# Mutational analysis of a minibinder against a 4'-phosphopantetheinyl transferase superfamily protein

The target was a 4'-phosphopantetheinyl transferase superfamily protein from Lysinibacillus mangiferihumi.

Target sequence: MKTDKNLHFNISHSGAWVVCVTHDNEIGIDIEEVKLIDLEIAKFVFSKREFQDLMNTKALRRPECFYELWTLKESFVKAIGKGLSFPFDSFSMKLDSAGWRPITENNEIYYFRQYDIDISYRMAVCTKNNNFCEEVKFLTEESLSNLMLSVYQN

Starting binder sequence: MITIQIGPRYTIAVVEDPDTGEIFFEIFLNDPDDVDDDGRPTKLLERALLEPDMVIAAKPLDPNQ

Predicted complex (target, then binder):
């Protein structure tokens, strides 16, 4: 018996985290550990406008701003299914009162949600509809439980 | 539909149960001593039933770390 023939999913991993998102339509997810950045890499992957905005950010905040923007762009590219060949510097992300959106040549609308599961990470999800899961299901809760069991068994 | 991503430490699988049709998200530890006859990892760390509209986050643990 089949329970779902229209299940879309996307997976990302960085550092200690693996994340997965599911939807009944195209969906993309990206998670990245916030680390010191190489500005030459940022220059390659951001549009000229985005790179200038990053350089206008206080230097201490640039790593978190870089990965915030990177995860938004990556989630979009994964949602549209273009893969590694899609030039990340060919479009810009814009934030307005309605949220984040990509500025591309077509006018197809995409929606974004950012999740804060770990302060050292940035995580974004992109969909074609404005319908996002509110709750993150954590599978690592068993790790704390196993530690508690080990203490009792001593 | 089955997708396998191979990282240096973990293998991620999306597998369908042939009896129920349910689809699972699974994380395996890559350990050369724990593989099946096809060389696929067998040490399961995490497993979740996939349904639409889920956001799943896992911190896989190596029992030997």
């Amino acid at each position: 018996m089949k329970t779902d023939k229209n299940l879309h999913f996307n997976i990302s991993h960085s550092g200690a985290w693996v994340v997965c998102v599911t939807h009944d339509n195209e969906i993309g997810i990206d998670i990245e550990e916030v680390k010191l950045i190489d500005l030459e890499i940022a220059k390659f992957v951001f549009s000229k406008r985005e790179f200038q905005d990053l350089m206008n950010t206080k230097a201490l905040r640039r790593p978190e701003c870089f990965y915030e923007l990177w995860t938004l762009k990556e989630s979009f590219v994964k949602a549209i299914g273009k893969g590694l060949s899609f030039p990340f510097d060919s479009f810009s992300m814009k934030l307005d009162s309605a949220g984040w959106r990509p500025i591309t040549e077509n006018n197809e609308i995409y929606y974004f949600r950012q999740y804060d599961i770990d302060i050292s990470y940035r995580m974004a999800v992109c969909t074609k509809n404005n319908n996002f899961c509110e709750e993150v299901k954590f599978l690592t809760e068993e790790s704390l439980s196993n530690l508690m069991l080990s203490v009792y068994q001593n | 539909m089955i997708t396998i991503q191979i990282g240096p430490r973990y293998t991620i699988a999306v597998v369908e149960d042939p009896d129920t049709g349910e689809i699972f998200f699974e994380i395996f530890l890559n350990d050369p001593d724990d593989v099946d006859d096809d060389g696929r990892p067998t040490k399961l760390l995490e497993r979740a039933l996939l349904e639409p509209d889920m956001v799943i986050a896992a911190k896989p643990l190596d029992p030997n770390q």

All structures and changes in binding described here were computed rather than measured.

## 1. p.Val14Tyr, p.Glu22Asn and p.Asp53Leu

Under p.Val14Tyr, p.Glu22Asn and p.Asp53Leu, predicted affinity fell, and the starting design was retained. In the binder's second strand, Tyr14 lay against target Ile11 and Cys20, whereas valine had met Phe9. Binder Asn22 only grazed the target, and the loop residue Leu53 exchanged a hydrogen bond to target His23 for packing against Asn131, Phe132 and Cys133. Neighbouring contacts also rearranged, and no single mutation could be blamed.

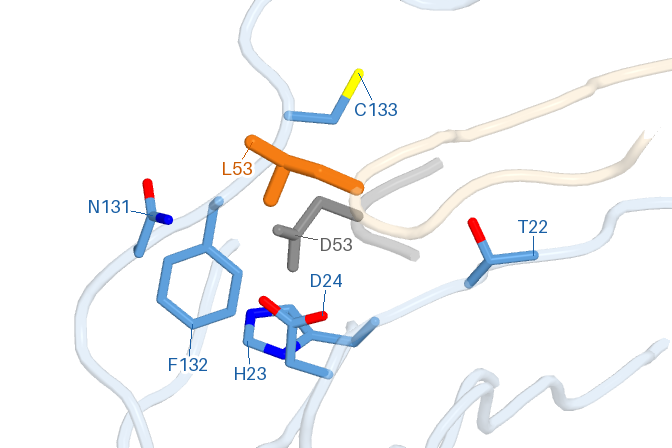
The p.Asp53Leu site with target Thr22, His23, Asp24, Asn131, Phe132 and Cys133, showing the old side chain in gray, the new one in orange and target residues in blue. Here and below, any dashes link polar atoms that lie close in one sampled model; the discussion ignores those that don't recur across predictions.

## 2. p.Gln5Glu

Swapping in p.Gln5Glu left an equally good predicted binder, and the mutation was not kept. Glutamine in the binder's first strand had made no stable contact, and glutamate merely brushed target His13, apparently too lightly to matter.

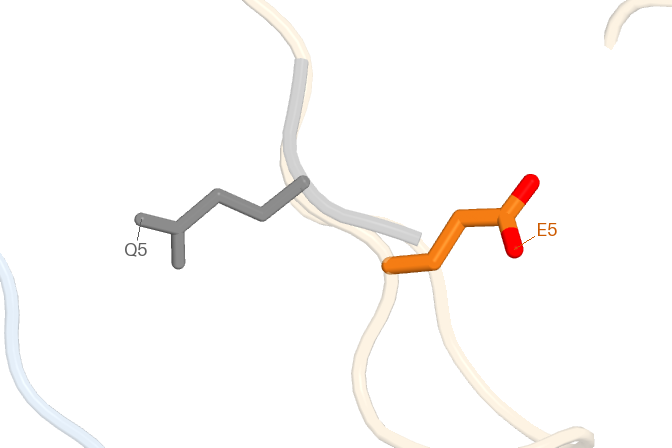
The p.Gln5Glu site, with the old binder laid onto the new pose and no target residue near enough to draw.

## 3. p.Val55Gln

The p.Val55Gln variant's modelled binding paralleled that of the starting design, which stayed in place. Val55, in the binder's fifth strand, had rested against target Tyr115 and Val136 and formed a backbone hydrogen bond with Lys137. The polar glutamine gave these up and paired with the backbone of target Thr22 as the pose shifted. New contacts from binder Leu50 to target Phe9 and from binder Pro52 to target Asp24 may have offset the losses.

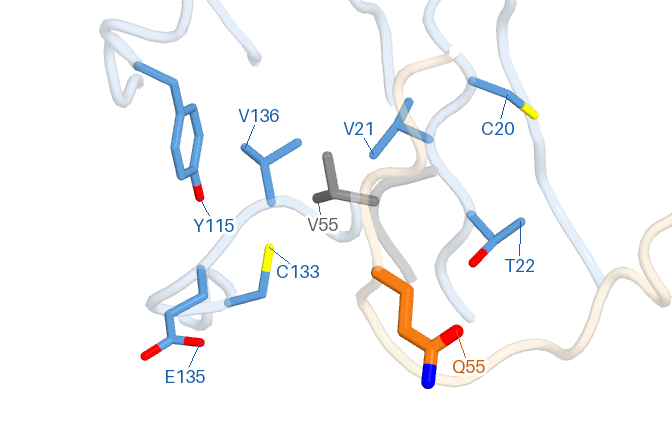
The p.Val55Gln site with nearby target residues, including Thr22, Tyr115 and Val136.

## 4. p.Ile23Trp, p.Val55Arg and p.Ile56Val

With p.Ile23Trp, p.Val55Arg and p.Ile56Val, the modelled complex seemed much more loosely bound, and the set was dropped. Binder Trp23 added target Thr3 to the existing Leu7 contact. Binder Arg55 paired with target Thr22, while Val56 left target Cys20 and Leu139 and took over the former partners of Val55. This suggested that the fifth strand had slipped by one residue, although the pose had also shifted harmlessly in variant 3 and the cause of the loss remained unresolved.

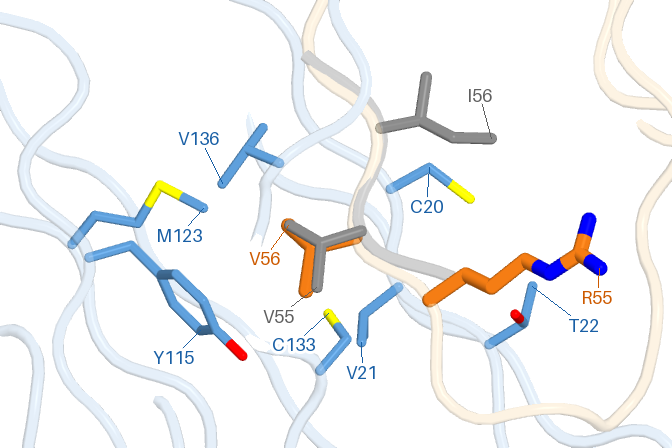
The p.Ile56Val and p.Val55Arg sites with nearby target residues, including Cys20, Thr22, Tyr115 and Val136.

## 5. p.Ile23Phe

The binder with p.Ile23Phe was expected to bind as avidly as the starting design, and the mutation was not adopted. Isoleucine in the third strand had touched target Leu7, whereas phenylalanine found no lasting partner. That hydrophobic contact therefore appeared dispensable.

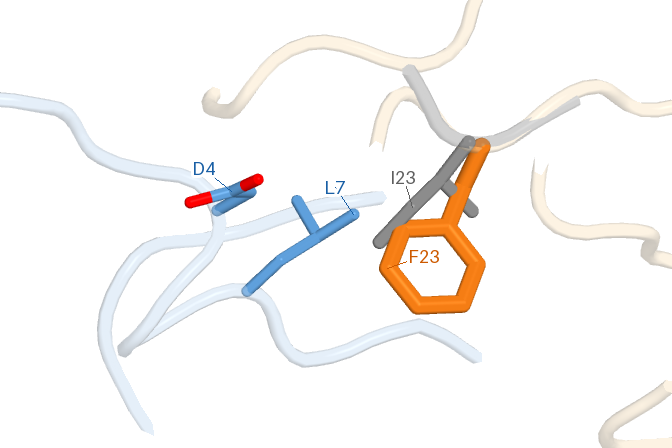
The p.Ile23Phe site with target Asp4 and Leu7.

## 6. p.Asp53Phe

The p.Asp53Phe variant was probably indistinguishable from the starting design in predicted binding and was set aside. Binder Asp53 had hydrogen-bonded to target His23 but sat near the like charge of Asp24. Phenylalanine removed both interactions, packed against target His23, Asp24 and Asn131, and preserved the backbone bonds to Thr22. The gains and losses may have cancelled.

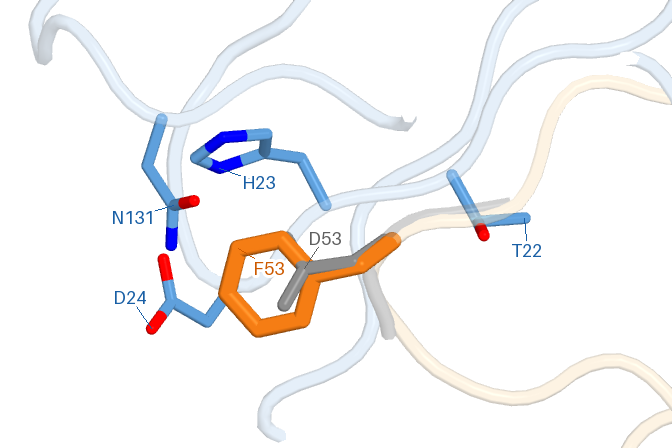
The p.Asp53Phe site with target Thr22, His23, Asp24 and Asn131.

## 7. p.Ile6Arg

Under p.Ile6Arg, predicted affinity rose, making this the best design so far. Neither side chain at this first-strand position made a persistent target contact, although binder Ile12 gained packing against target His13. The effect was presumably indirect, and the contacts did not establish its cause.

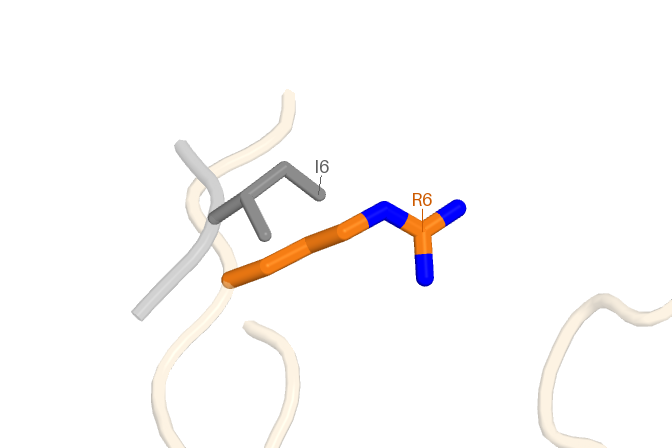
The p.Ile6Arg site, with no target residue near enough to draw.

## 8. p.Arg47Leu

Swapping in p.Arg47Leu left a much weaker predicted binder, and the mutation was not kept. Arginine in the binder's fourth strand had only skimmed target Leu139. The variant could not be placed reliably on the target, so no new contacts were available to explain the decline.

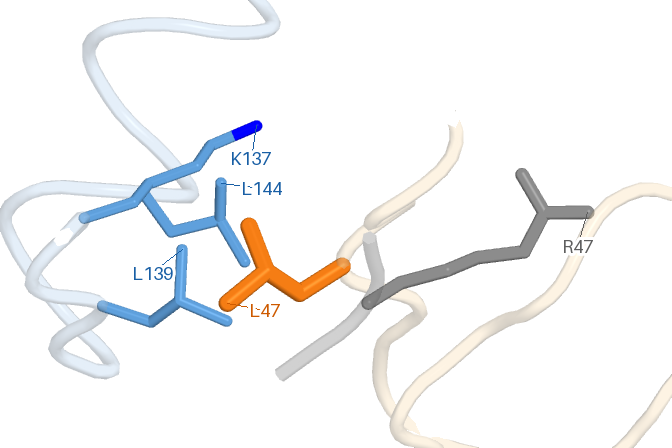
The p.Arg47Leu variant laid onto the earlier design's pose, with target Lys137, Leu139 and Leu144.

## 9. p.Glu51Arg, p.Met54Phe and p.Ala58Tyr

The variant combining p.Glu51Arg, p.Met54Phe and p.Ala58Tyr greatly underperformed the best design so far in modelled binding and was discarded. Binder Glu51 and Met54 had made backbone hydrogen bonds to target Thr22, and binder Ala58 had paired with target Val18 and packed against Leu139. The variant's placement was too uncertain to assign contacts. A charge reversal and two aromatic rings might have disturbed the strand pairing, but their effects could not be separated.

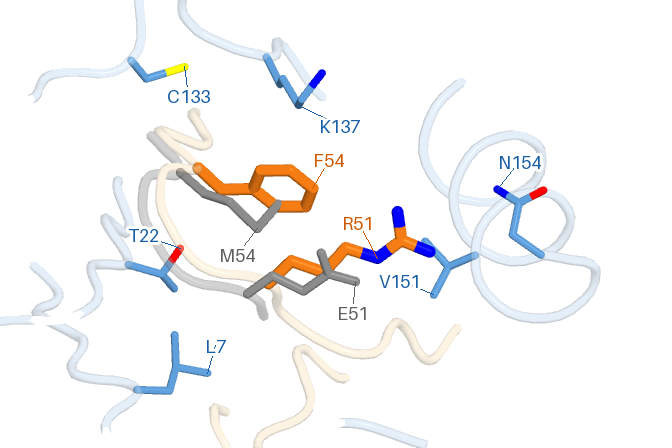
The p.Met54Phe and p.Glu51Arg sites with nearby target residues, including Leu7, Thr22 and Lys137.

## 10. p.Asp53Gly

With p.Asp53Gly, the modelled complex seemed more tightly bound, and the mutation was carried forward alongside Arg6. Glycine retained the backbone bonds to target Thr22 while losing both the His23 hydrogen bond and the repulsion from Asp24. Binder Lys59 also gained a backbone hydrogen bond to target Thr140. Because phenylalanine had removed the same charge without benefit, glycine's backbone freedom may have helped the loop settle.

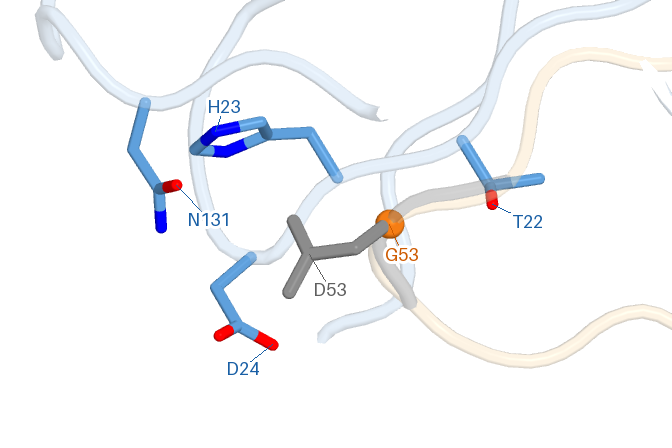
The p.Asp53Gly site with target Thr22, His23, Asp24 and Asn131.

## 11. p.Tyr10His, p.Gly21Pro and p.Leu50Val

The binder with p.Tyr10His, p.Gly21Pro and p.Leu50Val was expected to bind far less avidly than the best design so far and was rejected. Binder His10 lost tyrosine's packing against target Val18, and the shorter Val50 kept target Thr22 but no longer reached Cys20. Binder Pro21, like glycine, only grazed target Lys5. Reduced hydrophobic coverage or a backbone constrained by proline could each have contributed.

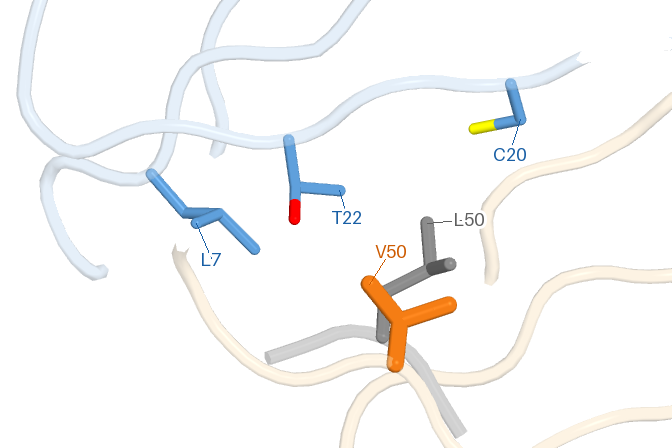
The p.Leu50Val site with target Leu7, Cys20 and Thr22.

## 12. p.Ala58Ile

The p.Ala58Ile variant was predicted to be much looser than the best design so far and was not kept. Isoleucine preserved the fifth strand's backbone bond to target Val18 and added packing against Val18 and Leu139. However, binder Thr3, Ile12 and Lys59 lost contacts with target Phe9, His13 and Thr140, respectively. Extra bulk here may have displaced the rest of the binder, a reading also compatible with Tyr58 in variant 9.

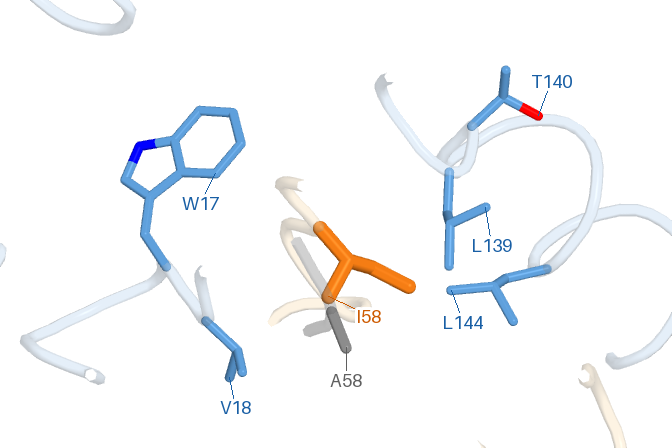
The p.Ala58Ile site with target Trp17, Val18, Leu139, Thr140 and Leu144.

## 13. p.Pro60Gly

Under p.Pro60Gly, predicted affinity dropped sharply, so proline was retained. Its ring, just beyond the binder's fifth strand, had lain against target Val18, whereas glycine made only glancing contact with Ala16. Binder Ile2 and Thr3 also lost their packing against target Phe9. Proline probably supplied both a hydrophobic surface and useful rigidity.

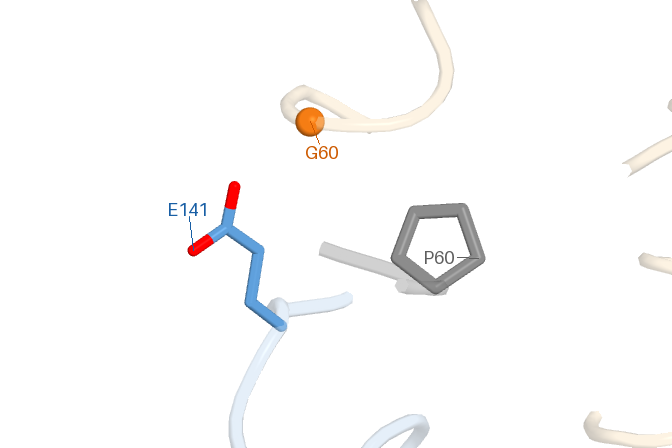
The p.Pro60Gly site, with the old binder laid onto the new pose and target Glu141 drawn.

## 14. p.Asp62Asn

Swapping in p.Asp62Asn left predicted binding essentially unchanged, and the mutation was not adopted. Aspartate in the binder's tail had no regular partner, and asparagine only brushed target Thr140, which binder Glu46 ceased to contact. Charge at this peripheral position seemed unimportant.

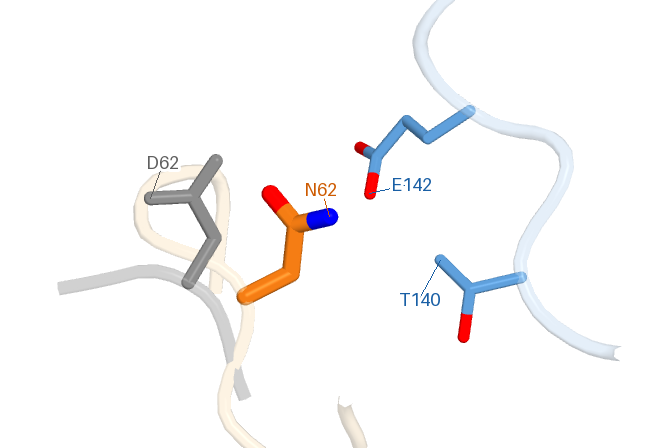
The p.Asp62Asn site with target Thr140 and Glu142.

## 15. p.Thr3Phe, p.Gln5Glu and p.Arg47Leu

The variant combining p.Thr3Phe, p.Gln5Glu and p.Arg47Leu outperformed the best design so far in modelled binding, and all three mutations were carried forward. Binder Phe3 kept threonine's contacts with target Met1 and Phe9 and extended to Ile11. Binder Glu5 hydrogen-bonded to target His13, whereas glutamine had lain against Ile11. Binder Leu47 packed against Leu144, Leu147 and Met148 on a target helix, where arginine had made no stable contact.

These pairings were chemically sensible, with nonpolar side chains on nonpolar surfaces and a carboxylate beside histidine. Yet in earlier backgrounds Glu5 alone had been neutral and Leu47 alone strongly unfavorable. Their effects apparently depended on context, and the gain could be credited only to the combination.

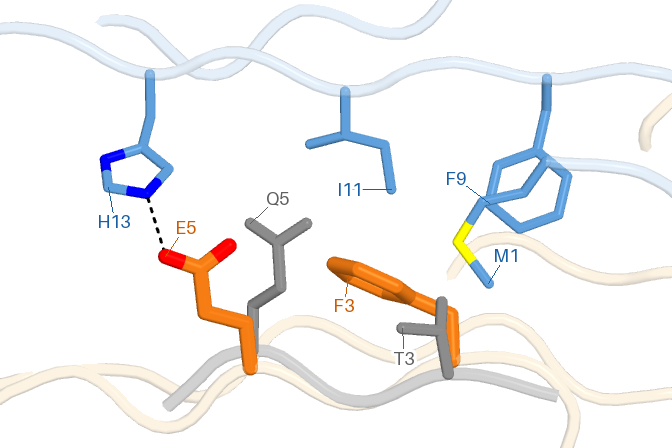
The p.Thr3Phe and p.Gln5Glu sites with target Met1, Phe9, Ile11 and His13.

## 16. p.Glu22Gln, p.Pro52His and p.Ile56Tyr

With p.Glu22Gln, p.Pro52His and p.Ile56Tyr, the modelled complex seemed far more loosely bound, and the set was dropped. Binder Gln22 remained marginal. Binder His52 kept proline's contacts and added hydrogen bonds to target Asp4 and Asp24. Binder Tyr56 retained isoleucine's interactions with target Cys20 and Leu139 and reached Lys137, while binder Ile2 and Phe3 lost contacts near the target's N-terminus. The added contacts did not explain the decline, which might have reflected a less rigid loop or crowding in the paired strand.

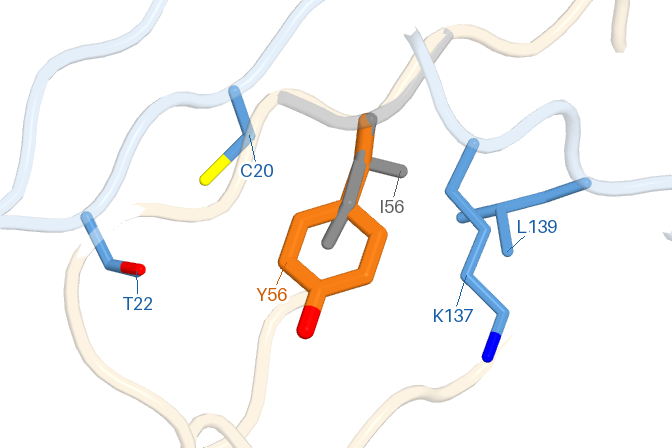
The p.Ile56Tyr site with target Cys20, Thr22, Lys137 and Leu139.

## 17. p.Leu47Ile

The binder with p.Leu47Ile was expected to bind as avidly as the best design so far, and leucine was retained. Isoleucine still packed against target Leu144 and Leu147 but missed Met148, suggesting that either aliphatic shape suited this helix.

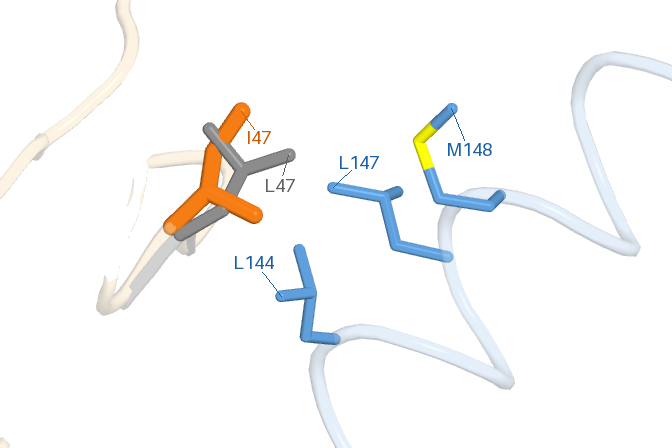
The p.Leu47Ile site with target Leu144, Leu147 and Met148.

## The final design and the target's preferences

The best design overall was variant 15, carrying p.Thr3Phe, p.Gln5Glu, p.Ile6Arg, p.Arg47Leu and p.Asp53Gly. It had a confidently modelled interface and was predicted to bind far better than the starting design.

Final binder sequence: MIFIERGPRYTIAVVEDPDTGEIFFEIFLNDPDDVDDDGRPTKLLELALLEPGMVIAAKPLDPNQ

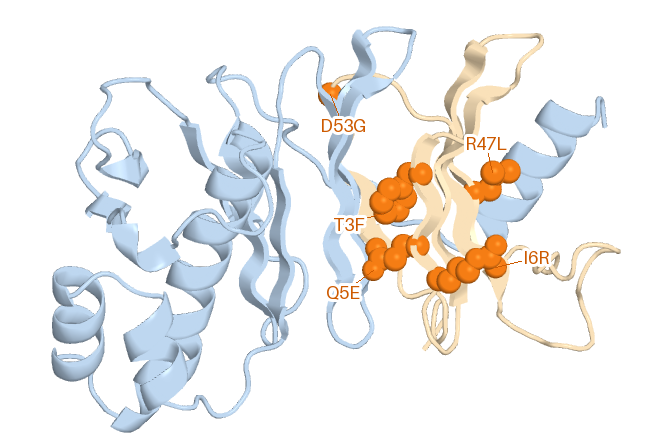
The final complex, with the target in pale blue, the binder in pale orange and side chains that differ from the start as orange spheres.

The predictions favored an interface built on backbone pairing, with binder residues 53 to 58 bonding to target Val18, Cys20 and Thr22 on one side and Lys137 and Leu139 on the other. This segment was best served by glycine at 53, a small alanine at 58 and a following proline at 60. Around it, binder Tyr10, Ile12, Phe25, Ile27, Leu50 and Ile56 covered the hydrophobic surface formed by target Ile11, Val18, Cys20 and Leu139, although these binder residues were not tested individually.

The predictions also favored binder Arg6, for unclear reasons, and the combination of an aromatic residue at 3 near target Phe9, glutamate at 5 beside His13, and leucine or isoleucine at 47 against Leu144 and Leu147. Binder positions 23, 55 and 62 tolerated the single substitutions tried. The predictions argued against bulk at 58, glycine at 60 and leucine at 47 without its accompanying changes. They also disfavored altering several residues in and around the paired strand at once, even when doing so added contacts.